Designing a minibinder for a bacterial glyoxalase-like domain protein

The surface this binder covers is made of a helix, the short loop after it and a neighboring stretch of strand. The helix mixes small and hydrophobic residues with glutamates and an arginine, while the strand sets a valine between arginines.

The target, a bacterial glyoxalase-like domain protein: MTDGPTFRSNREVAIHVPDLERAEAFYVGVLACRVVSRSPDQLDLDTGQLRLYVNRDPGAPLGYIPSFDVADYAAARAHLERAGCETVPVEGHPGLVYFRDPYGFVFDIVERK

The starting binder, 63 residues long: GRKELVEFFLYILDNAESVEEGFAIIRKVIKNSPEIRKKFSDEELFEIVVEAAGKYRRKNYKN

Computed backbone of the complex, before any changes:
């Protein structure tokens, strides 16, 4: 019954915001997070214990999106779907697919071999 | 005024060794300048910083 894949939380969290200049003013200006990298569409921040990815997205906020490492993406996705999770498409970002747990909380999985 | 402060904060960002250093200097300027805090509310100051950050990003990323 529990021979499914392993999900190991990692230290990566994502959020989606409509504008990066406001996010930068807050997370770097007010909270003093360290900037790992910057691009037109993303801030990559070291917050101490977490890596925070701030993605530019005009869509509705999705909350704080934690991430889990998995060994095999397809197996992990099948396991999540059997457990009642839906995929969550990200408007304007067709390469991003998140999952929604049965309570409605959004999370990500990342294949790490 | 407001415009001059936006340009001053932008100048700080442009001349710092890193973006986080620039914001650290901006925080110190606000902390150490009672005349700025008297003239602008905390919310207004945040919006001034946002505007400077936006100008800084437009210079560096051309979108």
């Amino acid at each position: 019954m529990t021979d499914g894949p392993t999900f190991r939380s990692n230290r990566e969290v994502a959020i989606h915001v409509p504008d990066l200049e406001r996010a930068e003013a807050f997370y770097v200006g007010v909270l003093a997070c360290r900037v790992v990298s910057r691009s037109p569409d993303q801030l990559d921040l070291d917050t101490g214990q977490l890596r925070l990815y701030v993605n530019r997205d005009p869509g509705a906020p999705l909350g704080y999106i934690p991430s889990f490492d998995v060994a095999d993406y397809a197996a992990a996705r099948a396991h999540l779907e059997r457990a009642g999770c839906e995929t969550v498409p990200v408007e304007g970002h067709p390469g991003l697919v998140y999952f929604r747990d049965p309570y409605g909380f959004v999370f990500d999985i990342v294949e790490r071999k | 005024g407001r415009k001059e402060l936006v340009e001053f904060f932008l100048y700080i960002l442009d001349n710092a060794e890193s973006v986080e250093e620039g914001f650290a200097i901006i925080r110190k300027v606000i902390k150490n300048s009672p005349e700025i805090r008297k003239k602008f509310s905390d919310e207004e100051l945040f919006e001034i910083v946002v505007e400077a950050a936006g100008k800084y990003r437009r210079k560096n990323y051309k979108n």

The binder meets this surface mainly through its second and fourth helices. Each variant carries one or two swaps and is compared with the incumbent, the best design so far. All structures and binding changes here are computational predictions, not laboratory observations.

1. V19F+F46L weakens the modelled interaction. In the starting design, binder V19 on helix 2 rests against target V35 and R38, and binder F46 on helix 4 lies across target R22, A25, F26 and V30. The variant has no reliable pose, so its contacts are unknown. Phenylalanine may crowd the strand, or leucine may cover less of the helix than the ring did.

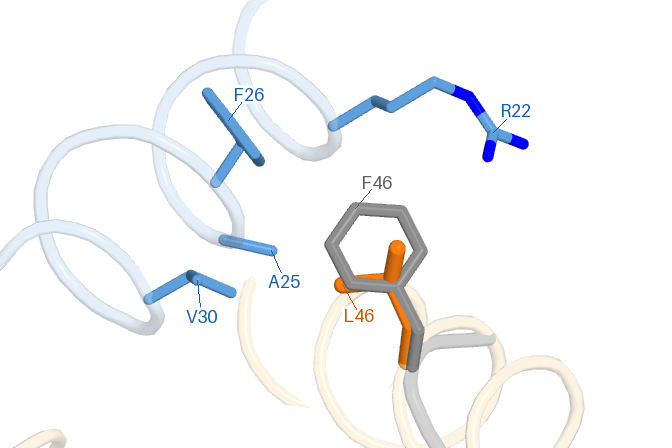
F46L overlaid on the incumbent's pose near target R22, A25, F26 and V30, with the old side chain gray, the new one orange and target residues blue. In every panel, a dashed line is a polar contact in that particular model; the description keeps to bonds found in a majority of the models.

2. F46E brings a large predicted loss, and the model cannot place the binder with confidence. A glutamate might seem a good partner for target R22, but the old ring also covers target A25, F26 and V30. Putting a charge against that nonpolar patch probably costs more than any attraction to the arginine returns.

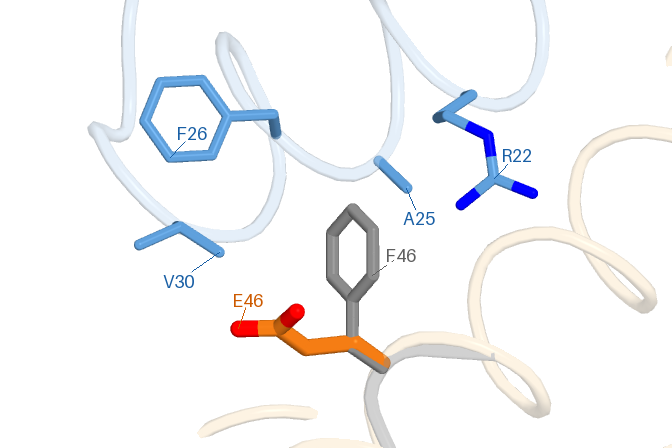
F46E laid onto the incumbent's pose, with target R22, A25, F26 and V30.

3. With F46I+R57E, the modelled interaction gets much weaker. Binder R57, on helix 4, normally leans on target L20 and E21, forms a salt bridge with E24 and hydrogen bonds to the backbone of S39. It also lies near the like charge of target R38. Glutamate would remove that repulsion but face the acidic E21 and E24 instead. With the ring at 46 also gone and no dependable pose, neither swap can be singled out.

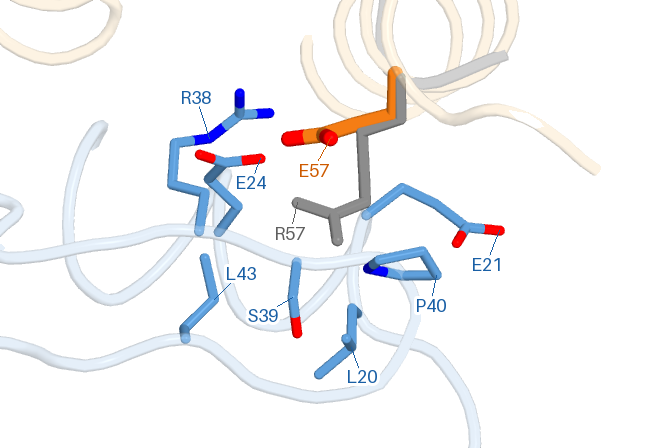
R57E on the incumbent's pose, among target L20, E21, E24, R38 and S39.

4. F46Q gives a predicted loss, though a less severe one than F46E. Again no convincing pose emerges. Glutamine is close to glutamate in shape but neutral, which suggests that charge is only part of the trouble. The patch around target A25, F26 and V30 seems to favor a broad, nonpolar face.

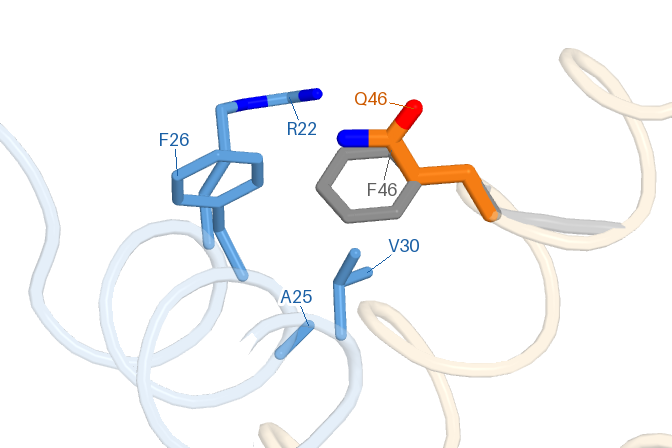
F46Q superimposed on the incumbent's pose beside target R22, A25, F26 and V30.

5. E20S+V50I makes the modelled interaction far weaker. Binder E20, on helix 2, had been touching target V35, and binder V50, on helix 4, sat against target E21 and R22. Serine gives up reach, while isoleucine adds bulk where two helices meet. Either could matter, but the variant's placement is too uncertain to tell.

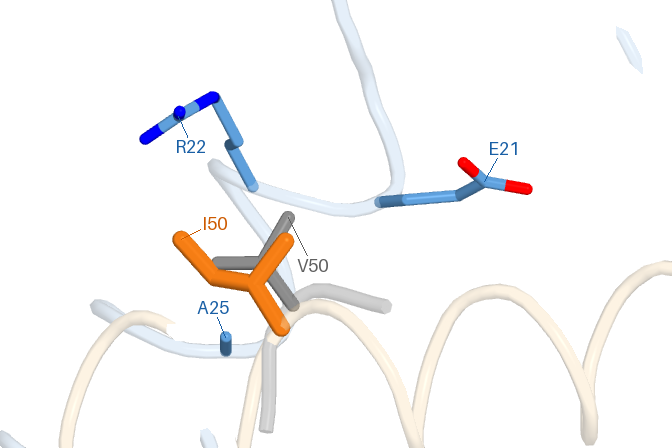
V50I with target E21, R22 and A25.

6. For R27I+R57Y, the predicted loss is large, and the binder has no trustworthy pose. Binder R27, on helix 2, hydrogen bonds to the backbone of target V28 and G29 at the end of the target's helix. Arginine suits the carbonyl oxygens exposed at such an end, and isoleucine's side chain cannot bond to them. Tyrosine at 57, meanwhile, cannot keep the salt bridge to target E24. Either change could explain the result.

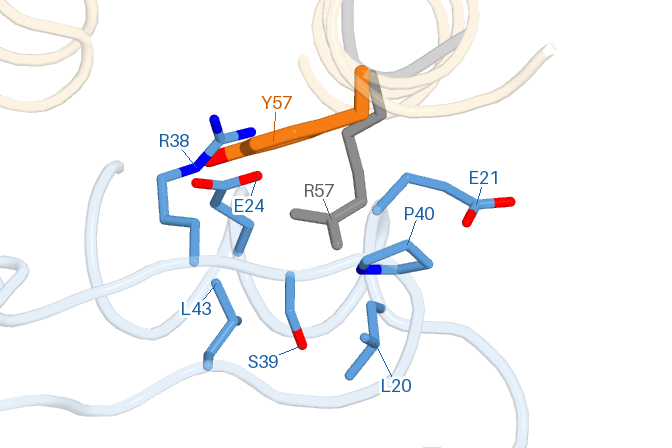
R57Y laid onto the incumbent's pose near target L20, E21, E24, R38 and S39.

7. E20L+A53L comes out as a predicted loss. Before the swaps, binder E20 contacts target V35, and binder A53, on helix 4, only grazes target E21. Larger hydrophobic groups help when there is room and a nonpolar partner, and a leucine beside target E21 may find neither. Without a firm pose for the variant, the cause stays open.

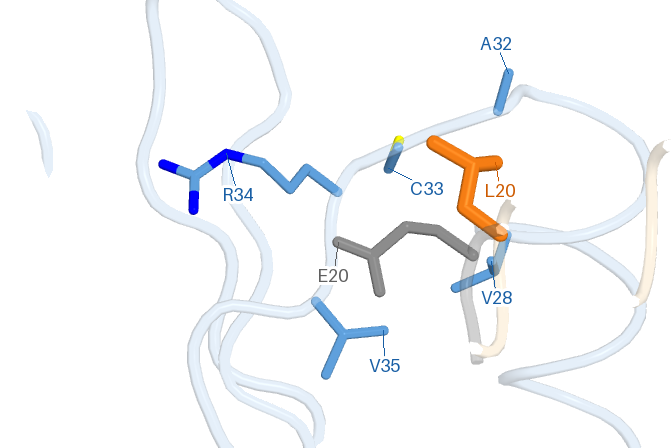
E20L beside target V28, A32, C33, R34 and V35.

8. The swaps F23M+R57Y sharply weaken the modelled interaction, leaving no credible pose. Binder F23, on helix 2, lies over target E24, A25, V28 and G29. Small residues such as alanine and glycine leave a shallow surface that a flat ring may cover better than flexible methionine. R57Y has now appeared in two large predicted losses, but never alone, so its share is unknown.

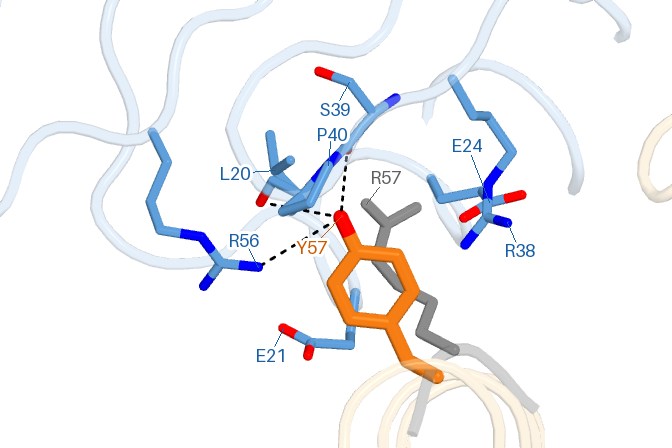
R57Y with target L20, E21, E24, R38, S39 and P40.

9. Y61K leaves the modelled interaction about the same. Binder Y61, in the loop after helix 4, hydrogen bonds to target R38 and rests on R38, S39 and P40, whereas lysine merely brushes P40. Since those contacts vanish at little predicted cost, they probably contribute little. The starting design remains the incumbent.

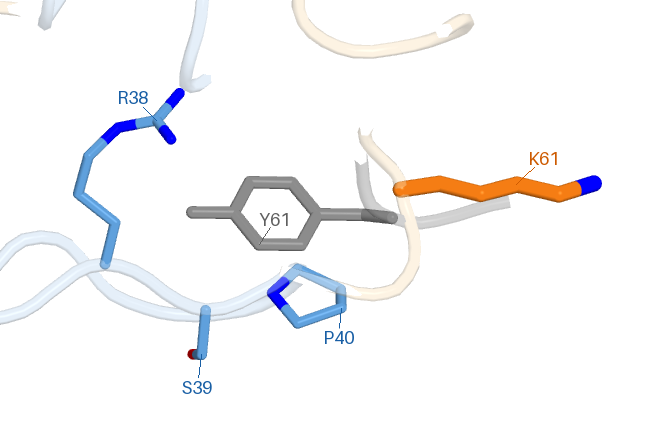
Y61K next to target R38, S39 and P40.

10. F23I+Y56V produces a large predicted loss. Binder F23 had covered the target helix at E24, A25, V28 and G29, while binder Y56, on helix 4, had only a glancing contact with target R38. Both rings become shorter, beta-branched side chains, which cover less surface and are less at home in a helix. The model settles on no pose, and either swap could be responsible.

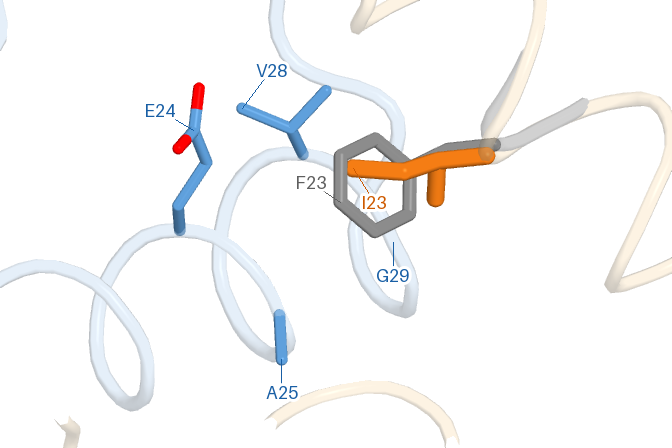
F23I overlaid on the incumbent's pose, with target E24, A25, V28 and G29.

11. With F23Y, the modelled interaction gets stronger. The ring still lies on target E24, V28 and G29, though no longer on A25, and its new hydroxyl hydrogen bonds to E24. The likely benefit is a polar partner for that glutamate while the flat face stays. Elsewhere, binder A53 settles against target E21, binder Y56 gains a hydrogen bond to target R38, and binder Y61 loses touch with target S39. This variant becomes the incumbent.

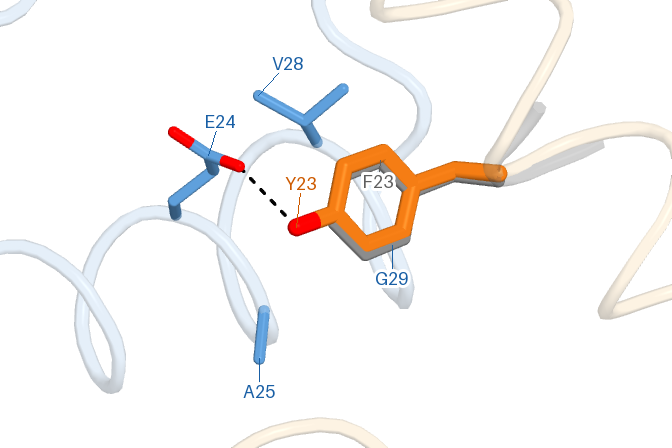
F23Y over target E24, A25, V28 and G29.

12. E20D+Y61L yields a predicted gain. In the incumbent, binder E20 only skims the target's loop and strand. The shorter aspartate sits against target R34 and hydrogen bonds to the backbone of V35, so it may simply be a better length for the strand's edge. Binder L61 gives up tyrosine's hydrogen bond to target R38 and its contact with P40, resting on R38 and S39. Binder R27 gains contact with target G29 and A32, and binder V50 with target A25, while binder Y56 loses its bond to R38. The credit cannot be divided, and both swaps carry forward.

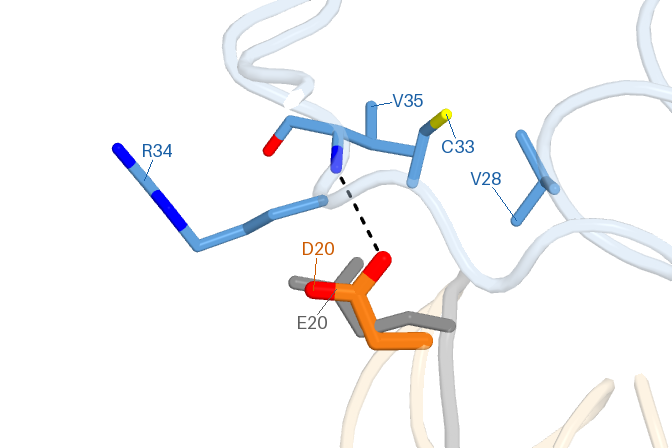
E20D with target V28, C33, R34 and V35.

13. Y23K+E47L greatly weakens the modelled interaction, and no reliable pose survives. Binder Y23 had supplied both a flat face against the target helix and a hydrogen bond to target E24. Binder E47, on helix 4, had formed a salt bridge with target R22, which leucine cannot do. This pair alone does not show which loss matters more.

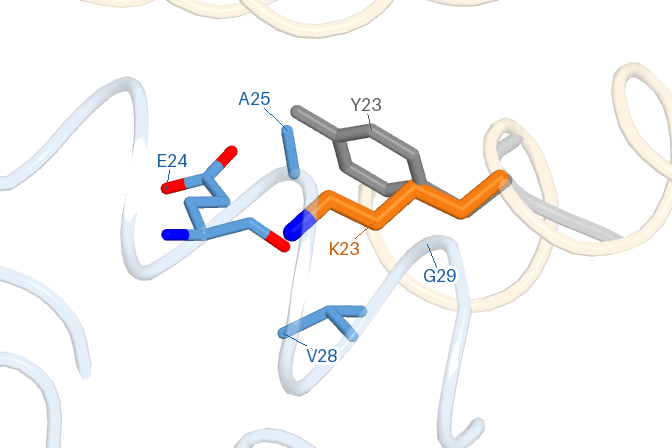
Y23K placed on the incumbent's pose near target E24, A25, V28 and G29.

14. Y23K by itself also causes a large predicted loss, with the binder's position again unresolved. Lysine could in principle pair with target E24, but its thin, flexible chain is probably a poor substitute for a ring over target V28 and G29. Because this swap is enough on its own, the previous variant says little about binder E47.

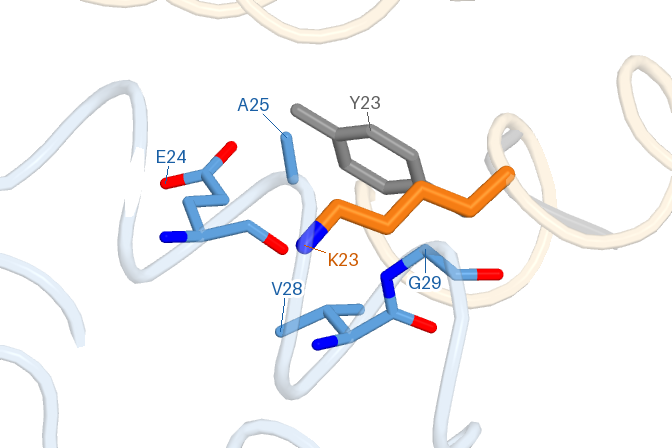
The single swap Y23K on the incumbent's pose, with target E24, A25, V28 and G29.

15. Under R27Q+F46H, the modelled interaction becomes much weaker. Binder R27 had bonded to the backbone of target V28 and G29 and touched G29 and A32. Glutamine can donate hydrogen bonds too, but is shorter and uncharged. Histidine keeps a ring at 46, though a smaller, more polar one for the patch at target A25, F26 and V30. Both are plausible costs, and there is no dependable pose to separate them.

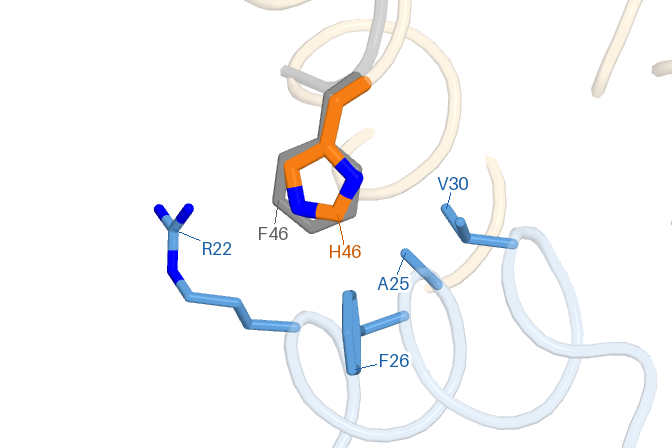
F46H laid onto the incumbent's pose beside target R22, A25, F26 and V30.

16. E17K+Y56W strengthens the modelled interaction. Binder position 17, in a loop, makes no lasting target contact as either residue. At binder position 56, tyrosine only grazed target E24 and R38, while tryptophan lies against R38, and a broad indole suits an arginine side chain. Binder R27 loses its packing against target G29, and binder R57 its packing against target E24, though the salt bridge stays. Tryptophan is the more visible explanation, but an indirect effect of the charge reversal at 17 cannot be excluded. Both swaps join the incumbent.

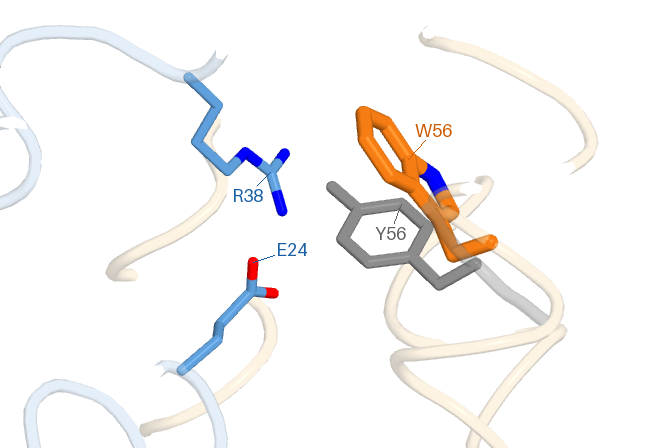
Y56W with target E24 and R38.

17. D20E+Y23N results in a large predicted loss and no confident placement. Binder D20 had rested on target R34 and bonded to the backbone of V35, and binder Y23 had bonded to target E24 while covering V28 and G29. Glutamate at 20 was compatible with a defined pose in earlier incumbents, so suspicion falls mainly on asparagine, which can hydrogen bond but has no ring. That swap is not tested alone, however.

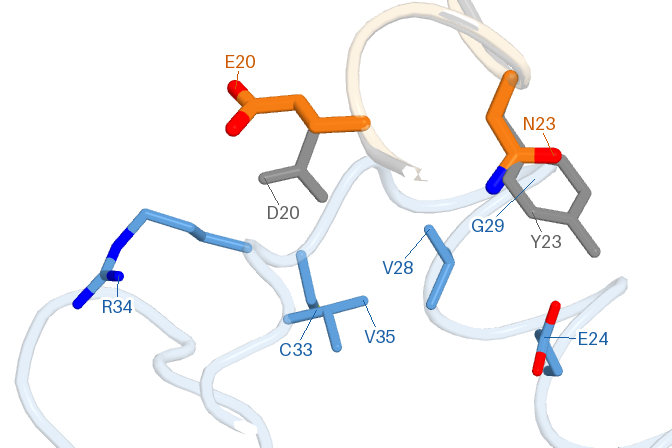
D20E+Y23N on the incumbent's pose, with target E24, V28, G29, C33, R34 and V35.

The best design overall is variant 16, which carries E17K+E20D+F23Y+Y56W+Y61L. Its modelled interaction is far stronger than the starting design's, and its interface is predicted with confidence.

Its sequence: GRKELVEFFLYILDNAKSVDEGYAIIRKVIKNSPEIRKKFSDEELFEIVVEAAGKWRRKNLKN

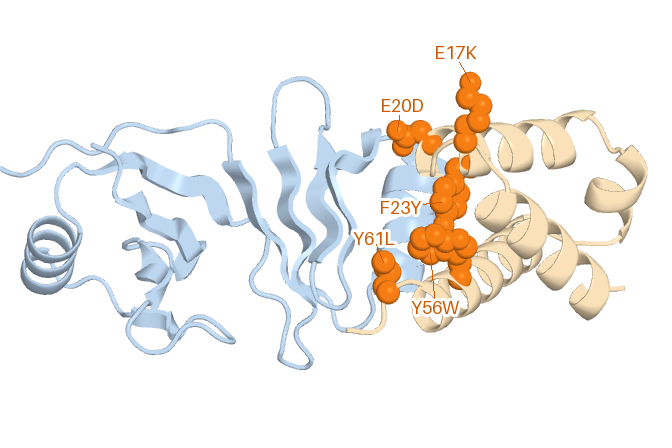
The final complex, with the target pale blue, the binder pale orange and side chains that differ from the start shown as orange spheres.

The predictions favor, above all, aromatic rings against the target's helix. Binder position 46 does best as phenylalanine over target R22, A25, F26 and V30. Binder position 23 does best as tyrosine, covering target V28 and G29 while hydrogen bonding to E24. Single swaps support both choices, and every variant with a non-aromatic residue at either position is predicted to bind more weakly.

Around those rings, the favored design keeps binder R27 on the backbone at the end of the target's helix, R57 paired with target E24, and E47 paired with target R22. Small nonpolar residues at binder positions 49, 50 and 53 fit against the helix, and V19 against the strand. Also along the strand, the predictions favor binder D20 at the backbone of target V35 and binder W56 against target R38. These preferences are less certain, since none was tested in isolation. Binder position 61 appears tolerant.

The main thing to avoid is trading either ring for a charged or flexible polar side chain, even when an opposite charge on the target is close by. Removing the arginines at binder positions 27 and 57, or adding bulk at 19, 50 and 53, also calls for caution, as those changes appear only in variants with predicted losses.